# Side-chain substitutions at a nanobody–aminopeptidase interface

A surface that mixes exposed hydrocarbon with charged side chains poses a chemical problem: a binder must cover the nonpolar patches without leaving nearby polar groups short of both water and partners. Here such a site spanned helices, strand and loops of an aminopeptidase, or possibly one domain of it, and the binder was a nanobody.

Target sequence: MRKDKKQIIGEEISDESIKLFLGVEPADDTPPSLHKLIKAYRGLRIDDFERFLTFFREAGYDLDARDAKGNDFVALVADQRQAAPYIEALQAAKGA

Starting nanobody: EVQLVESGGGVVQPGGSLRLSCAASGFTFSDYNMSWVRQAPGKGPEWVSSIIDDSQIKLYADSVKGRFTISRDNSKNTLYLQMNSLRPEDTALYYCAKEKEGGGFGPGYSSQGTLVTVSS

The predicted pose of the binder on its target:
Amino acid sequence: MRKDKKQIIGEEISDESIKLFLGVEPADDTPPSLHKLIKAYRGLRIDDFERFLTFFREAGYDLDARDAKGNDFVALVADQRQAAPYIEALQAAKGA
Amino acid sequence: EVQLVESGGGVVQPGGSLRLSCAASGFTFSDYNMSWVRQAPGKGPEWVSSIIDDSQIKLYADSVKGRFTISRDNSKNTLYLQMNSLRPEDTALYYCAKEKEGGGFGPGYSSQGTLVTVSS
């Protein structure tokens, strides 16, 4: 059986669930702020990611964090076609 | 080449329990977030639960919170859904899905799904 439609019939997840992404910790020396951004990008729909960024900023995490190679969030996801709205959301969060 | 094979469905009375399994192959299971989706007769697909690659986050639809538990065993390339306190409205074909970066859900791959029927 092939699924041609993506599966979400639209339940918005709770603020509590989104805030769980603030608690993830890297197993290596990746900066915690960058790790949280990448995990949230991979795990949240764009609408939920925008809410996540509000909580992320309120908790004082660094939107500009870079790994040891100098890559920030944008550099790490820029070649992925689905990333554009998330990059826009991150840039908007920086300007707010 | 990605394969996801669901099992563990069946017929159960209201209040009962079932444990679903999803055996994965053809990709590096531990690199991907995974989810369960269900489709009740005559309805569109409904997201049920998601788990991130290292299990630090588990997410649930409101309709299943407190009753269902998602888990994974990366050493066995297997995703699980423990379903307790089952209700007739949980009757559906259940699929596991491999996710990709962004959007919380990647391409939906499932060969068959596993049928759960909750009826007295």

All structures and outcomes reflect a model's prediction of the interface, not laboratory measurement. Numbering is sequential along each chain and follows no antibody scheme, and residues are the binder's unless assigned to the target. Each trial was compared with its parent, the best design up to that point.

## 1. I52Y and G106Y

With I52Y and G106Y in place, the nanobody was predicted to bind worse. I52 had rested against target F21, while G106 had no consistent partner. The variant could not be placed reliably, leaving the cause unresolved, and the starting design remained the parent.

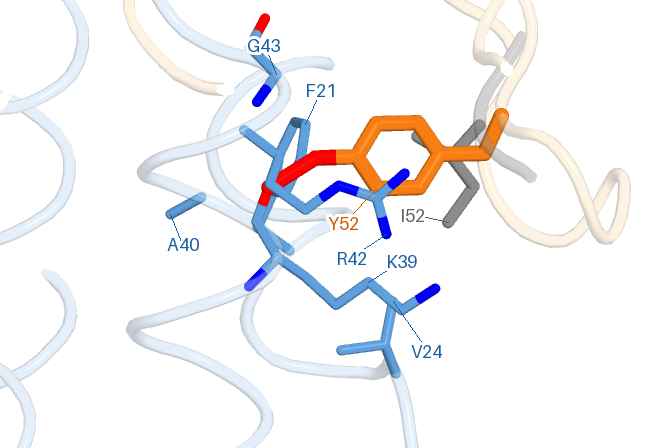
I52Y near target F21, V24 and K39, with the old side chain gray, the new one orange and target residues blue. These views use one predicted model apiece and draw its polar contacts as dashes; the description keeps to bonds found in a majority of the models.

## 2. N33F

With N33F, the modelled binder held the target far more firmly. Asparagine had hydrogen-bonded to the backbone of target R42, whereas phenylalanine lay against target K39, R42 and G43. Lysine and arginine carry their charges on hydrocarbon stems, which, beside a glycine, probably offered a good seat for a flat ring. D53 also gained a salt bridge to target R42, although I52 left target F21. This variant became the parent.

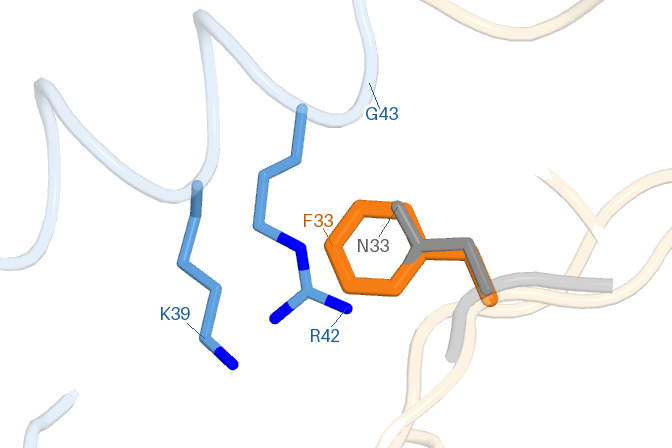
N33F beside target K39, R42 and G43.

## 3. F33I and G103T

Introduced together, F33I and G103T were a large setback for predicted binding. In the parent, F33 covered target K39, R42 and G43, and the G103 backbone hydrogen-bonded to target Y41 and Y86. No dependable pose emerged to show what replaced these contacts, and neither substitution was kept.

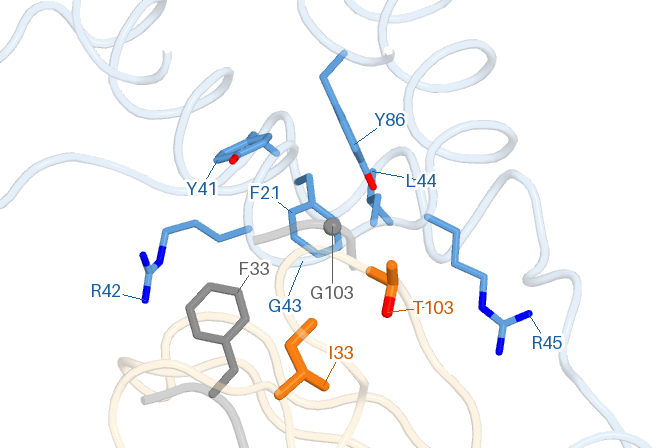
F33I and G103T with target Y41, R42, G43 and Y86.

## 4. F33L, L59I and F105Q

With F33L, L59I and F105Q present, the computed hold loosened greatly. Of their former target partners, position 33 kept only G43, position 59 kept S17 but lost F21, and position 105 lost G43. Thinner nonpolar coverage was a likely cause, though the substitutions could not be separated. The parent was retained.

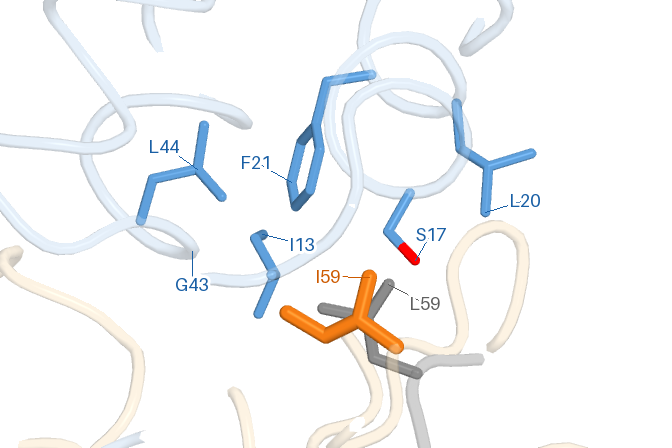
L59I among target I13, S17, L20 and F21.

## 5. G106I, P107F and G108D

When G106I, P107F and G108D were examined, predicted binding was enhanced. G106 and P107 had only grazed the target; now I106 met target Q82 and F107 met target I8. Position 108 still lacked a steady partner. Elsewhere, E99 gained a salt bridge to target R42 and I57 lost target V24. The larger nonpolar side chains may have seated the loop better, and all three substitutions were carried forward.

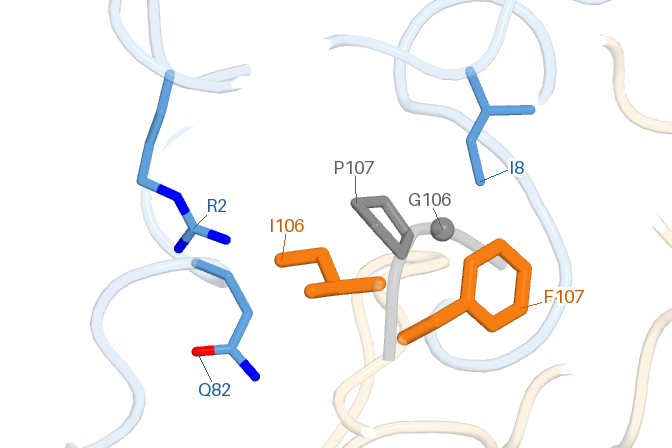
G106I and P107F near target R2, I8 and Q82, with the old binder superimposed on the new pose.

## 6. I52D, I57V and K58P

With I52D, I57V and K58P, the modelled complex seemed about as tightly bound. Position 52 exchanged a marginal contact with target V24 for a salt bridge to target K39, which D54 also joined. V57 preserved contact with target L20 and F21, and position 58 stayed peripheral. The cost of stripping water from the charges may have offset their attraction. The parent stood.

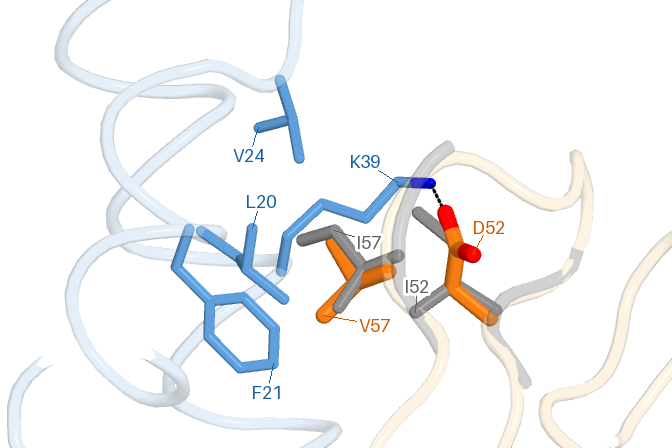
I52D and I57V with target L20, F21, V24 and K39.

## 7. F33G and L59Y

Carrying F33G and L59Y, the nanobody was predicted to bind far worse. Glycine gave up the ring's contacts with target K39, R42 and G43, while position 59 kept target F21 and traded target S17 for I13. The missing ring plausibly mattered, but tyrosine may have contributed. Both were discarded.

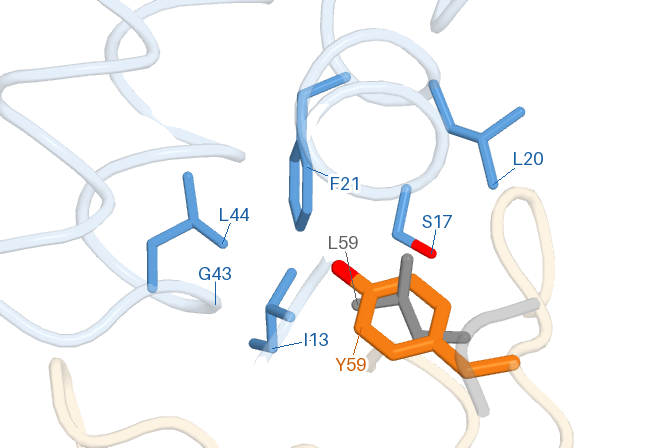
L59Y near target I13, S17 and F21.

## 8. G102E and G104R

With G102E and G104R, the binder held the target less firmly in the prediction. Position 102, previously in light contact, formed a salt bridge to target R81, and both new side chains reached target Q82. However, the backbone hydrogen bond from position 104 to target Y41 disappeared, suggesting that loop geometry outweighed the added contacts. The parent was kept.

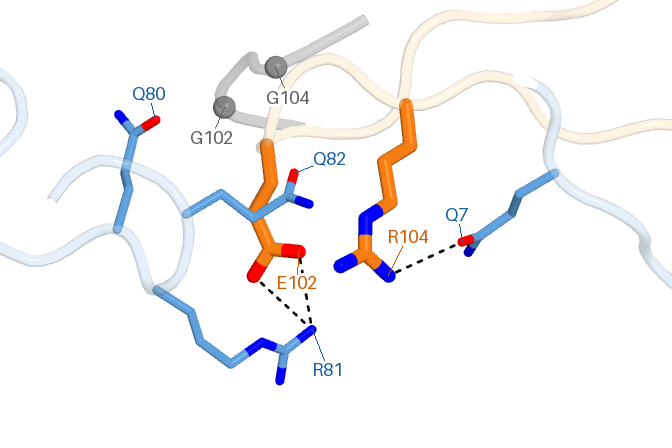
G102E and G104R near target R81 and Q82, with the old binder overlaid on the new pose.

## 9. L59R

Introduced alone, L59R was a major setback for computed binding. Leucine had nestled against target S17 and F21; arginine instead touched target I13 and hydrogen-bonded to the backbone of target G43. W47 also lost target I13. A long, charged side chain apparently suited this largely nonpolar patch poorly, and leucine was retained.

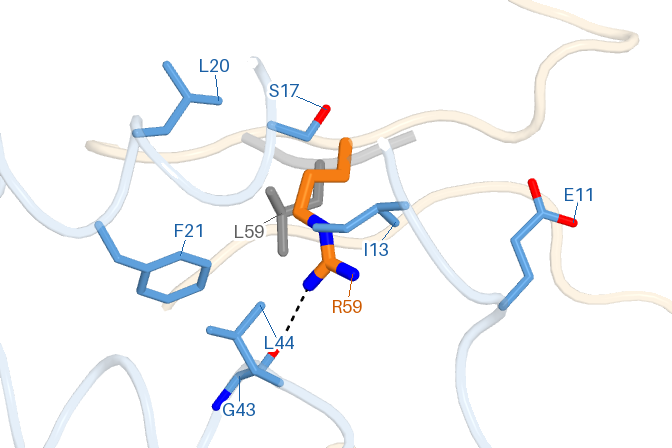
L59R among target I13, S17, F21 and G43.

## 10. G103E

Once G103E was present, the predicted hold loosened. Glycine had only skimmed the target, whereas glutamate lay against target Q82 and hydrogen-bonded to it. Neighbouring G104 lost its backbone bond to target Y41, perhaps because glycine permits turns that other residues adopt with difficulty. The substitution was dropped.

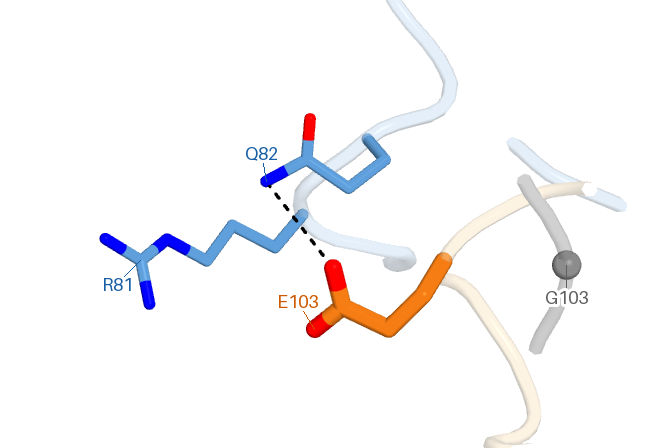
G103E beside target R81 and Q82, with the old binder superimposed on the new pose.

## 11. I52D and I106Q

When I52D and I106Q were examined, modelled binding was essentially unaffected. D52, replacing an isoleucine that brushed target V24, paired with target K39, as did D54. Position 106 lost target Q82, E99 its salt bridge to target R42, and G104 its bond to target Y41. Gains and losses may have cancelled, and the parent was unchanged.

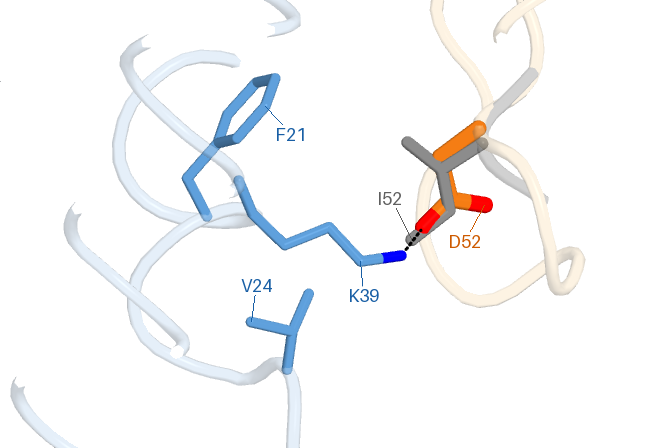
I52D with target F21, V24 and K39.

## 12. G103Y and G104I

With G103Y and G104I, the computed complex seemed more loosely bound. Unlike the lightly engaged glycine, Y103 leaned on target Q82 and Y86, hydrogen-bonding to the latter. Position 104 met target G43, and its backbone bond shifted from target Y41 to R42. The added bulk may have strained the loop, and both glycines stayed.

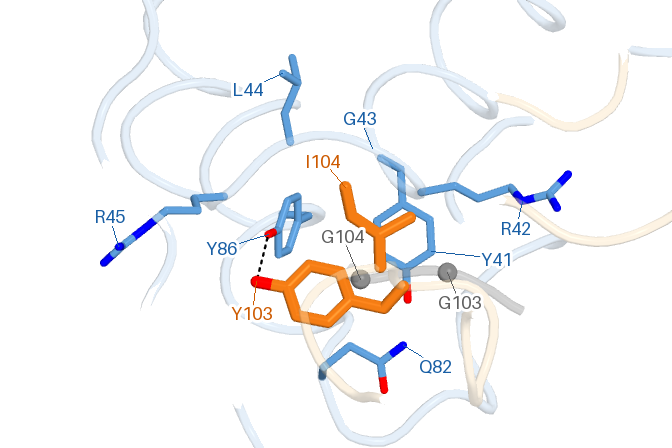
G103Y and G104I near target Y41, R42, G43, Q82 and Y86.

## 13. I57M

With I57M in place, the nanobody was predicted to bind worse. Methionine kept isoleucine's contacts with target L20 and F21 and added target V24, while Y109 reached target Q7. These contacts did not explain the decline. Isoleucine was retained.

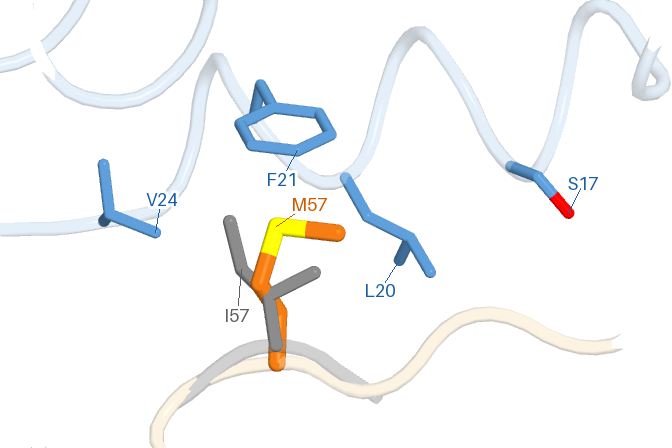
I57M beside target L20, F21 and V24.

## 14. F33N and G104N

With F33N and G104N, the modelled binder held the target far less firmly. N33 only brushed target R42 and G43, which the ring had covered, and E99 lost its salt bridge. Where G104 had bonded to target Y41, N104 hydrogen-bonded to target Y41, R42 and Q82. This richer network apparently could not offset the losses, and the parent stood.

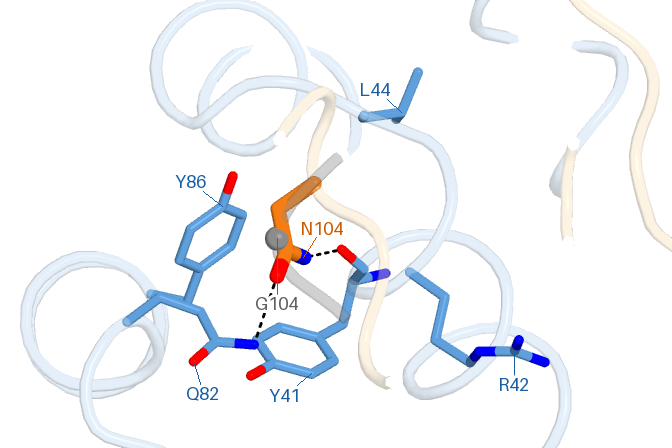
G104N among target Y41, R42, Q82 and Y86.

## 15. D31Q

Introduced into the parent, D31Q was roughly neutral for predicted binding. Both residues hydrogen-bonded to target R42 through their own backbone, which probably made the side chain less important. New contacts from Y109 to target K3 and S110 to target R2 brought no evident benefit, and D31 stayed.

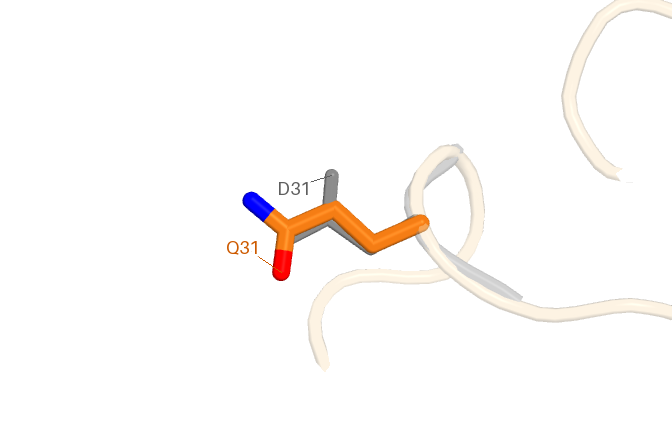
D31Q, with no target residue near enough to be drawn.

## 16. F33N

With only F33N present, the computed hold loosened sharply. Close packing against target K39, R42 and G43 dwindled to glancing contact with the last two, and gains elsewhere, including I57 against target V24, did not compensate. This isolated the value of phenylalanine, which was kept, and suggested that its removal could account for trial 14.

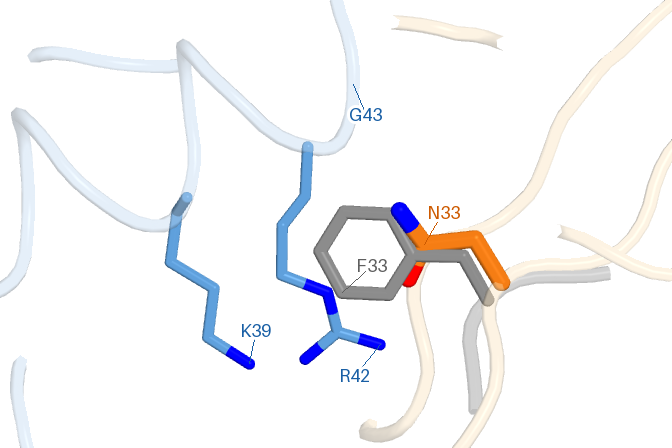
F33N beside target K39, R42 and G43.

## 17. Y32R, K58F and I106L

When Y32R, K58F and I106L were examined, predicted binding was about the same. Positions 32 and 58 remained at the fringes of target R42 and L20, respectively, and L106 touched target Q82 more lightly than isoleucine had. Such peripheral changes probably cost little, and none was adopted.

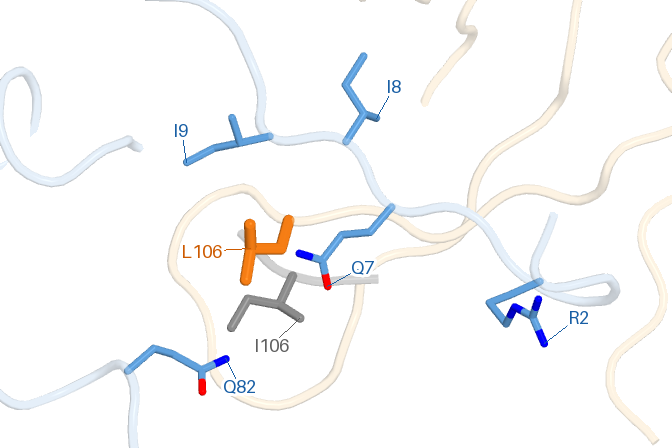
I106L near target Q7, I8 and Q82.

## 18. F33N and Q56G

With F33N and Q56G, the modelled complex seemed much more loosely bound. N33 replaced the ring's packing with a hydrogen bond to the backbone of target R42. G56 lost glutamine's contact with target V24 and its bond to the backbone of target E25. Because F33N alone had been so costly, the share of Q56G was unclear. The parent was retained.

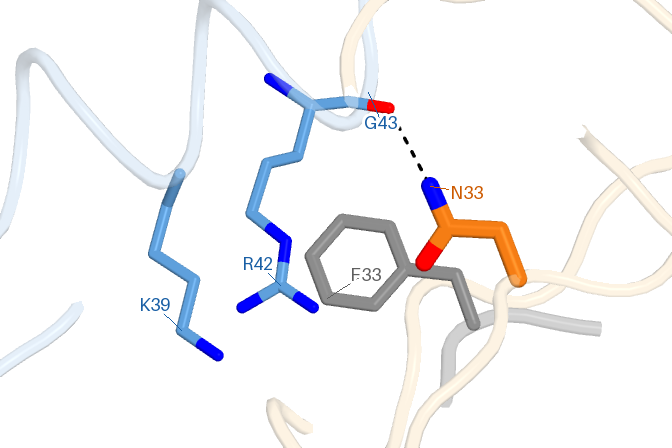
F33N with target K39, R42 and G43.

## 19. Y32W and K58L

With Y32W and K58L in place, the nanobody was predicted to bind better. Like their predecessors, W32 only grazed target R42 and L58 only grazed target L20, although E99 now also lay against target R42. The contacts offered little explanation, and neither substitution could be credited alone. Both were carried forward.

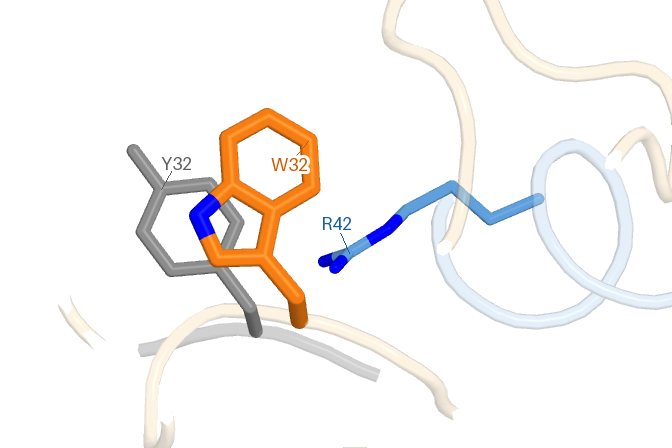
Y32W beside target R42.

## What the predictions favored

The best design came from trial 19 and combined Y32W, N33F, K58L, G106I, P107F and G108D. Its interface was modelled confidently, and its predicted binding was far better than that of the start.

Final nanobody: EVQLVESGGGVVQPGGSLRLSCAASGFTFSDWFMSWVRQAPGKGPEWVSSIIDDSQILLYADSVKGRFTISRDNSKNTLYLQMNSLRPEDTALYYCAKEKEGGGFIFDYSSQGTLVTVSS

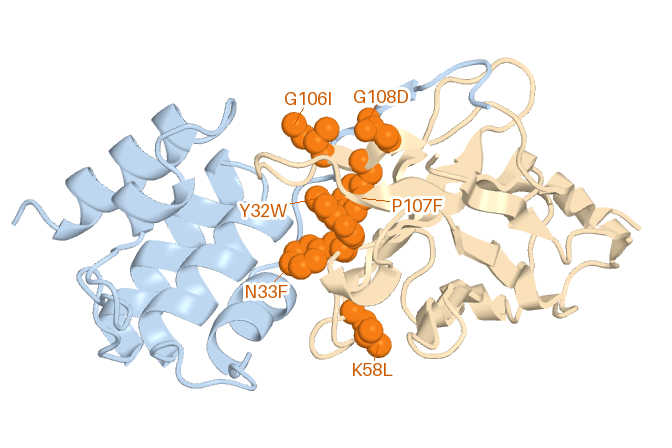
The final complex, with the target pale blue, the binder pale orange and side chains that differ from the start as orange spheres.

Most clearly, the predictions favored phenylalanine at position 33, covering target K39, R42 and G43. They also favored branched aliphatic residues around target F21, namely I57 and L59. In the long binding loop, they preferred glycines at 102–104 followed by bulky nonpolar residues at 105–107. In the final model, this loop made backbone hydrogen bonds to target K6, I8, G10, Y41 and R42. Acidic D53, E99 and D108 paired with target K39, R42 and K5, respectively, although their separate contributions were untested.

Positions 31, 32 and 58 appeared tolerant of change. The predictions argued against removing the ring at 33, placing arginine at 59 or methionine at 57, and adding side chains to the glycine run, even where these made new contacts.